Interviewer: The target is an RCK N-terminal domain-containing protein from Pseudomonas.

Its sequence: MTCAEHYIVIGDNALAYNAWRELSARGQAAIRLLPSRTSTAAPDAVLGDPQDAEVLRRAGAERAVAILAMLDDDSHNLAVLRALQALACSALTVVTVNDSRNLPRIRQLRPGAVIAPVMEDGGVAARIVQGGQIPLDLLPHCVLQQESAAGEHGFS

The starting minibinder: MSKKEIKKEIKRVIAVTFAVHFKEKLKEMGDDEDDDEKKAQKVLKYLLKLAEDENINEFHLSLVKN

Modelled complex:
């Protein structure tokens, strides 16, 4: 038997929930790991401290193909990454960074991908409404970058 | 699936997640729901194009504040 395509999504916020929903909609086996029960928790969600190696093992971290650490607190996401490294997991790690000042610390742990959501109130939505479609000059501000190469950091 | 294919799948998931987030911000402006969906779909197309680039491993989203 080949390894199961099993994903773990860590976090109880809307961004994490939507990532889990999309994985599930794409036909992937996805398990939520939640610090505590939420109203959206599926019966198969794992509850517990995601920094705890035993909790990560219960979620199947050692056999997962990818693990998305999408907590609202960057220090908690760092602790999850460190716990996964201590378990020597082979999973592709994905981490959210909610404060750009933490990017250097996160990059040192060499995650497979970084999600850096930057929330700016009103501006893009207001311009987009007034102009119709998303302006081309705003699109470059949604930039994926290589870990070792600095690209344009989007704001607008 | 290979590590490359898993990473591409995750970047596609991120693209959808960001497009949904963007649509939610548009909705807060009181816009026509059909127009918000069209705008979100254009963002999604762009992010999916970026997700296919093997050299991209960080997903940074910044919006202008008025």
């Amino acid at each position: 038997m080949t390894c199961a395509e099993h994903y773990i999504v860590i976090g109880d916020n809307a961004l994490a929930y939507n990532a889990w929903r999309e994985l599930s909609a794409r036909g992937q086996a996805a398990i939520r790991l939640l610090p505590s029960r939420t109203s959206t928790a599926a019966p198969d969600a794992v509850l517990g401290d995601p920094q705890d190696a035993e909790v990560l093992r219960r979620a199947g971290a050692e056999r997962a193909v990818a693990i998305l650490a999408m907590l609202d607190d960057d220090s908690h996401n760092l602790a999850v990454l460190r716990a996964l490294q201590a378990l020597a997991c082979s999973a592709l790690t994905v981490v959210t960074v909610n404060d750009s000042r933490n990017l250097p610390r996160i990059r040192q742990l060499r995650p497979g991908a970084v999600i850096a959501p930057v929330m700016e109130d009103g501006g893009v939505a207001a311009r987009i409404v007034q102009g119709g479609q998303i302006p081309l000059d705003l699109l470059p501000h949604c930039v994926l970058q290589q870990e070792s190469a600095a690209g344009e950091h989007g704001f607008s | 699936m290979s590590k490359k294919e898993i990473k591409k799948e995750i970047k596609r998931v991120i693209a959808v997640t960001f497009a949904v987030h963007f649509k939610e911000k548009l909705k807060e402006m009181g816009d026509d729901e059909d127009d918000d969906e069209k705008k979100a779909q254009k963002v999604l197309k762009y992010l999916l194009k970026l997700a296919e680039d093997e050299n991209i491993n960080e997903f940074h989203l910044s919006l202008v504040k008025n």

Designer: All the structures here are computed models, and the binding outcomes are predictions drawn from them, not measurements.

Interviewer: Can you tell me whether T17W/H60M in the binder improves or worsens binding?

Designer: It greatly worsens predicted binding. In the starting design, our incumbent, T17 on the first helix rests against target L15 and N18, while H60 on the strand meets target L103 and A116. The mutant has no reliable placement. Tryptophan may be too bulky, but either change could be responsible.

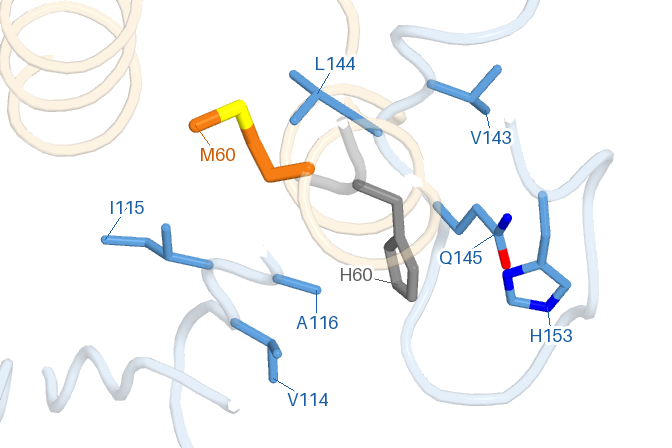
H60M is overlaid on the earlier pose, with the old side chain gray, the new one orange, and target residues including V114, A116 and V143 blue. The close-ups each come from a single predicted structure, whose polar contacts are dashed; some don't hold up in repeat predictions, and the text doesn't count them.

Interviewer: Assess whether L61F damages binding.

Designer: It doesn't; predicted binding is stable. Either residue at this strand position makes backbone hydrogen bonds with target A116 and V118. The pose shifts and the ring reaches target P117, with no evident benefit, so the incumbent stays.

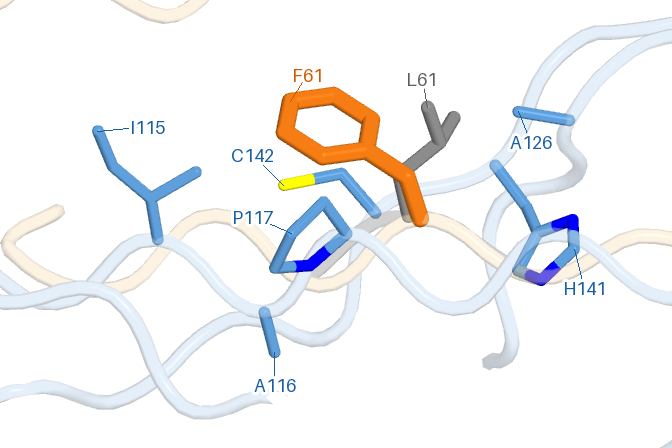
L61F is shown with target I115, A116 and P117.

Interviewer: Does S62I make this a weaker binder?

Designer: No, a stronger one, by prediction. Serine only grazes target V118, whereas isoleucine, in a shifted pose, lies against target E120 and H141 and forms a backbone hydrogen bond with the latter. Side chains that branch at the beta carbon suit strands, which may explain the gain. This mutant becomes the incumbent.

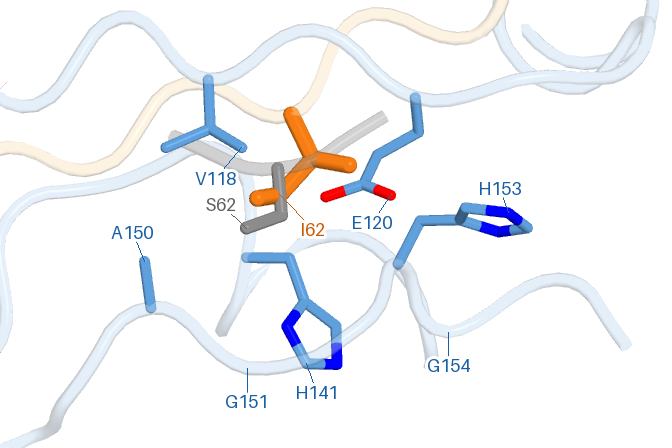
S62I is shown with target V118, E120 and H141.

Interviewer: Does F18L/F22A improve or worsen binding?

Designer: It improves predicted binding greatly, and both changes carry forward. On the first helix, L18 contacts target I115 and P117 just as phenylalanine does, and position 22 has no lasting contact before or after. The pose shifts, bringing binder I62 onto target V124. Less bulk may let the helix settle better, but neither change can take the credit alone.

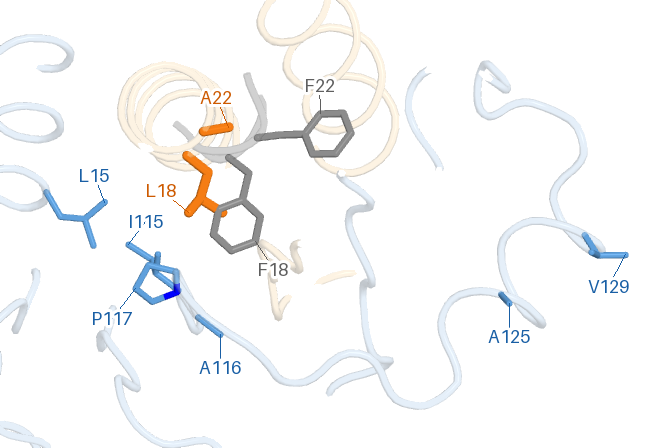
F18L/F22A is shown with target L15, I115 and P117.

Interviewer: Assess whether D31M/I56V damages binding.

Designer: It doesn't; modelled binding holds steady. Both changes are in loops. Methionine loses the aspartate's faint contact with target H141, and valine brushes target E147 much as isoleucine does. Neither is kept.

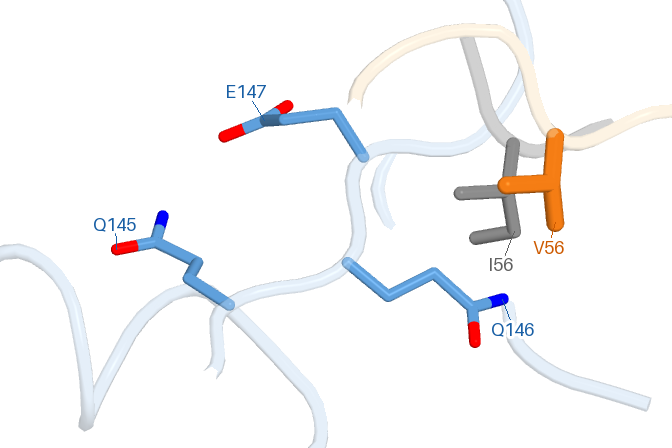
I56V is shown with target Q145, Q146 and E147.

Interviewer: Does K42S/N66H weaken the binder?

Designer: No, predicted binding is about the same. On the second helix, serine gives up the lysine's contact with target L138. At the binder's tail, a slight touch on target P140 gives way to histidine resting on target F155. The incumbent stands.

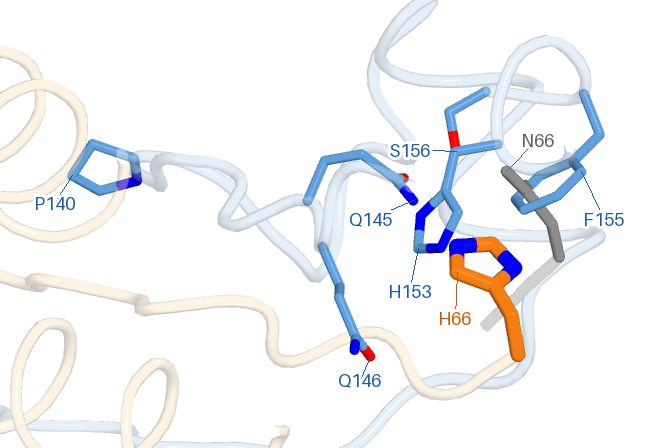
N66H is shown with target P140, H153 and F155.

Interviewer: Can you tell me whether E58Y improves or worsens binding?

Designer: It worsens predicted binding severely. E58, on the binder's strand, forms a salt bridge with target R107 and leans on target V114. With tyrosine, no dependable pose emerges. Losing the negative charge opposite the arginine is a plausible cause, and E58 stays.

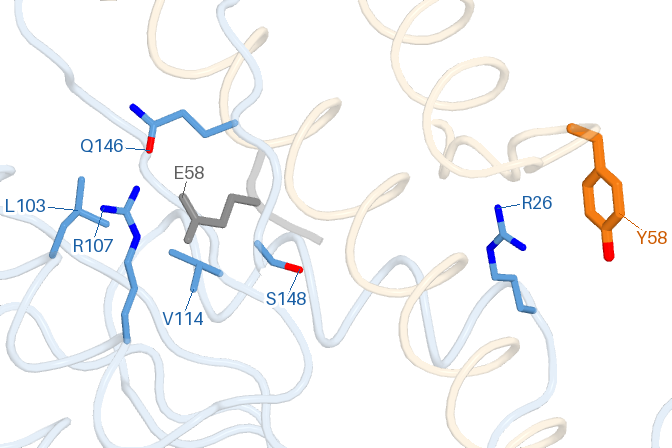
E58Y is overlaid on the earlier pose beside target L103, R107 and V114.

Interviewer: Assess whether L61F/V64S damages binding.

Designer: It does; predicted binding suffers, and the pair is dropped. F61 keeps the backbone bond to target A116 but trades target M119 for V118. Further along the strand, position 64 has only glancing contacts either way. Since L61F is neutral in the starting design, I suspect the polar serine, though the background differs here.

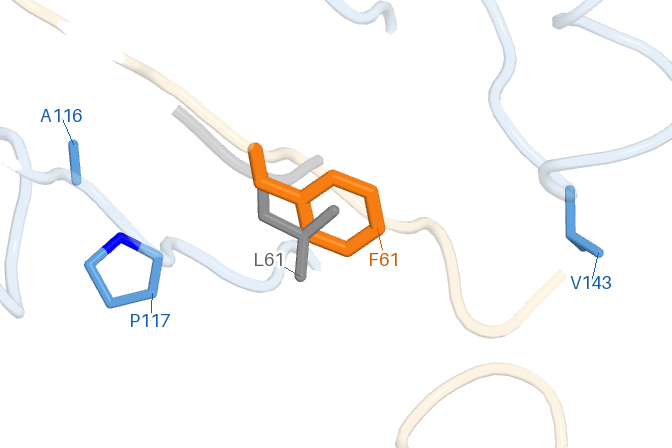
L61F is shown with target A116, P117 and V143.

Interviewer: Does I14Y/K65I make this a weaker binder?

Designer: Yes, far weaker in the prediction, so the incumbent stays. Its helix residue I14 sits against target I115, while its strand residue K65 hardly reaches target P140. The mutant cannot be placed with confidence. A large tyrosine may crowd that hydrophobic contact, but the changes aren't separated.

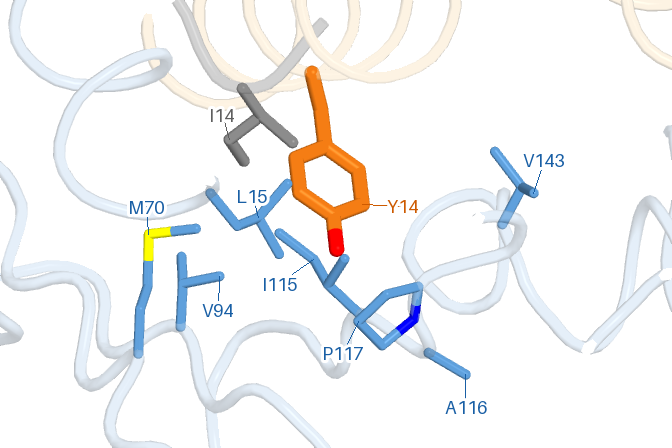
I14Y is shown with target M70, V94 and I115.

Interviewer: Does V20I/I62T improve or worsen binding?

Designer: Neither; it looks neutral in the model and isn't kept. Helix position 20 skims target N18 either way. Threonine loses the isoleucine's packing against target M119, D121 and V124, and its backbone bond to target C142. It is also beta-branched, so strand preference may matter more than those contacts, unless V20I compensates.

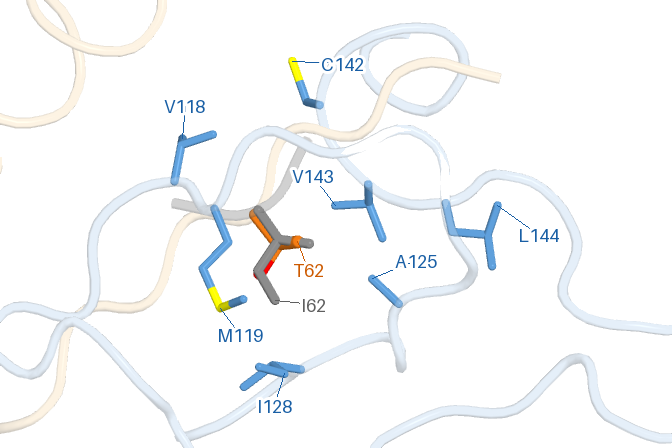
I62T is shown with target V118, M119 and C142.

Interviewer: Assess whether I6T/E58A damages binding.

Designer: It does; predicted binding suffers badly. On the first helix, T6 retains the contact with target V65 and adds target Y7. In the shifted pose, binder A58 meets target E147 instead of V114, and the salt bridge to target R107 is gone. That echoes E58Y, although I6T may contribute. The incumbent remains.

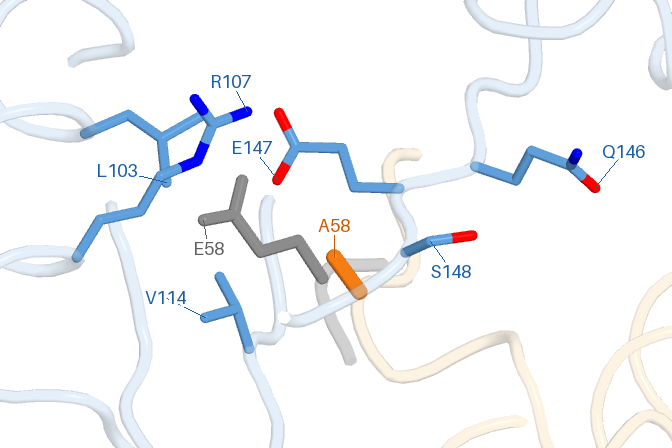
E58A is shown with target R107, V114 and E147.

Interviewer: Does M1I/I62L weaken the binder?

Designer: Yes, it is predicted to be much weaker and is set aside. The binder adopts a different pose, with its first residue closer against target E5 and L62 holding none of the isoleucine's contacts. Leucine lacks beta branching, which fits the strand argument, but M1I could share the blame.

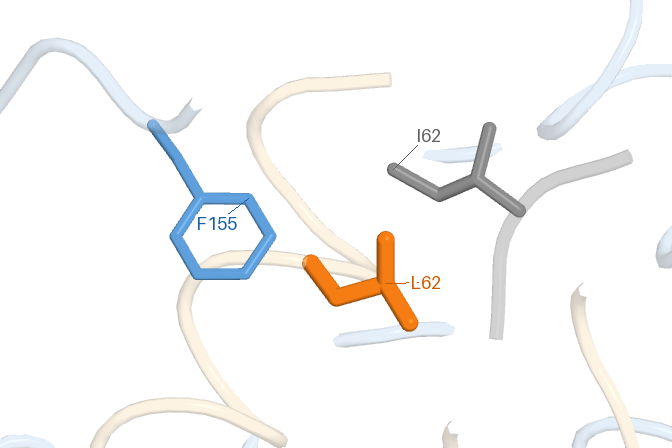
I62L is shown near target F155, with the old binder overlaid on the new pose.

Interviewer: Can you tell me whether L63F improves or worsens binding?

Designer: Neither; the prediction is neutral. This strand position exchanges contact with target H141 for packing against target M119 and Q146, plus backbone bonds to target V118 and E120. Meanwhile, binder I62 leaves target V124. The new contacts bring no clear advantage, so leucine stays.

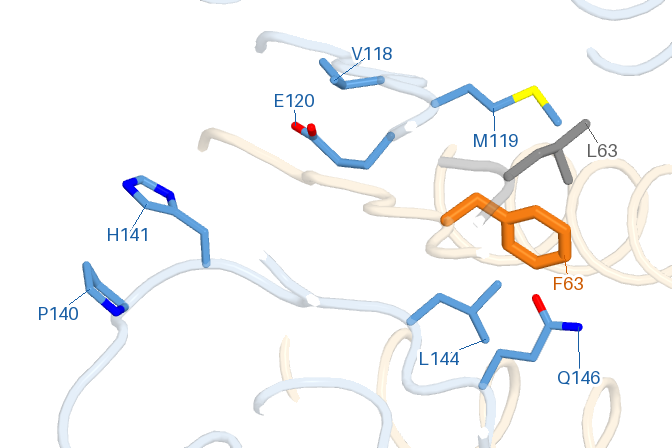
L63F is shown with target V118, M119, E120 and Q146.

Interviewer: Assess whether T17V damages binding.

Designer: It doesn't; computed binding is stable. Valine has nearly threonine's shape and fits against the same target residues, L15, N18 and A19, although binder E24 loses its hydrogen bond to target N18. Size seems more important here than the hydroxyl. The incumbent keeps T17.

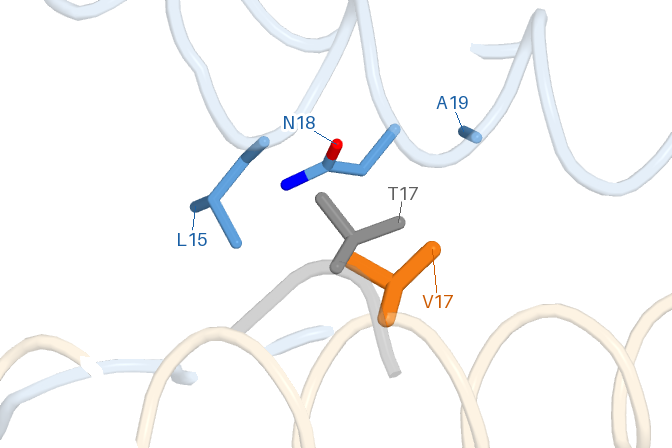
T17V is shown with target L15, N18 and A19.

Interviewer: Does V64F make this a weaker binder?

Designer: No, expected binding is essentially unchanged. Valine makes only light contacts from the strand, whereas phenylalanine, in a shifted pose, settles against target G123, V124, A125 and V143. A larger hydrophobic group appears tolerated without helping, and it isn't adopted.

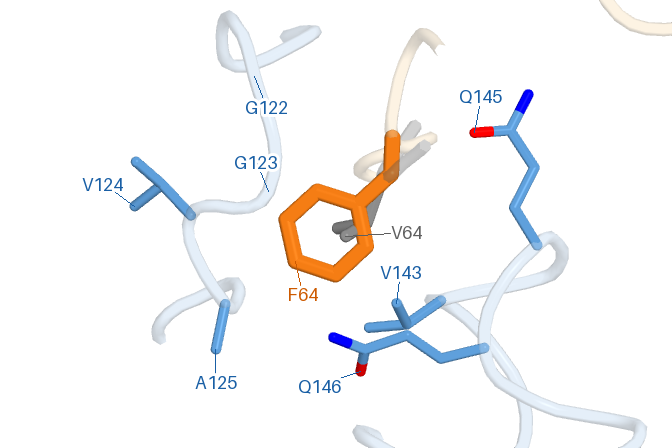
V64F is shown with target G123, V124, A125 and V143.

Interviewer: Does K42R improve or worsen binding?

Designer: Neither; it is predicted to be neutral. Arginine preserves the charge but loses the contact with target L138, as serine does, suggesting that contact is dispensable. The incumbent stands.

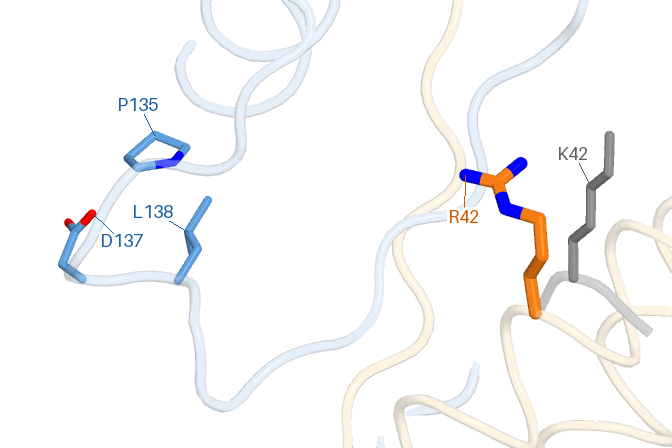
K42R is shown with target P135, D137 and L138.

Interviewer: Assess whether D36A/I56V damages binding.

Designer: It doesn't; predicted binding improves, making this the incumbent. Position 36, on the second helix, has no lasting target contact before or after, and loop position 56 loses its faint touch on target E147 as the pose shifts. The contacts don't explain the gain. The neutral D31M/I56V mutant hints at D36A, perhaps through alanine's preference for helices, but no mutant isolates it.

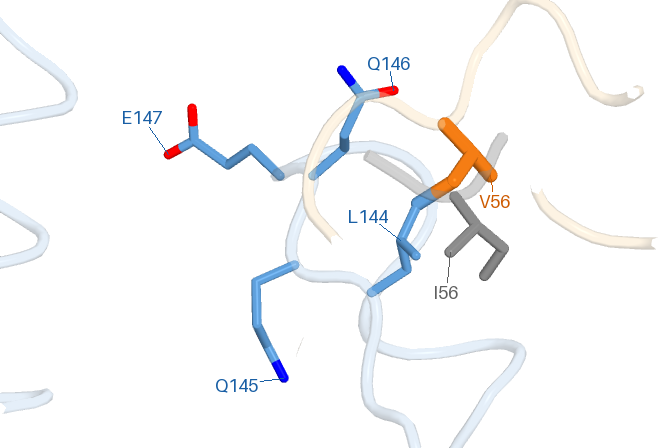
I56V is shown with target L144, Q145, Q146 and E147.

Interviewer: Which design comes out best overall?

Designer: The one carrying F18L/F22A/D36A/I56V/S62I, predicted to bind far better than the start, with a confidently modelled interface.

Its sequence: MSKKEIKKEIKRVIAVTLAVHAKEKLKEMGDDEDDAEKKAQKVLKYLLKLAEDENVNEFHLILVKN

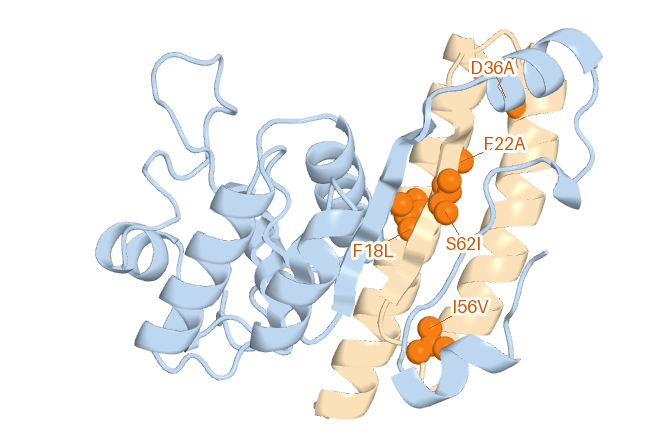
The whole final complex is shown with the target pale blue, the binder pale orange, and side chains that differ from the start as orange spheres.

Interviewer: What does this target want from a binder?

Designer: The predictions favor a helix and a strand working together. On the helix, aliphatic I6, I10, I14 and L18 cover a hydrophobic target surface that includes V65, L68, L92, I115 and P117. Binder V13 lies against target E22 and L23, and binder E9 pairs with target R26. Binder position 17 suits a compact threonine or valine, and leucine at 18 with alanine at 22 is preferred to phenylalanine at both.

The binder's strand pairs through its backbone with the target stretch from V114 to G122. It appears to need glutamate at 58, facing target R107, and a beta-branched residue at 62. Binder positions 61, 63 and 64 each accept either their aliphatic residue or phenylalanine.

The predictions argue against removing the charge at binder position 58. They also caution against large aromatics at 14 or 17, leucine at 62 and serine at 64, though each of those warnings rests on paired changes. Added contacts alone are a poor guide to better predicted binding.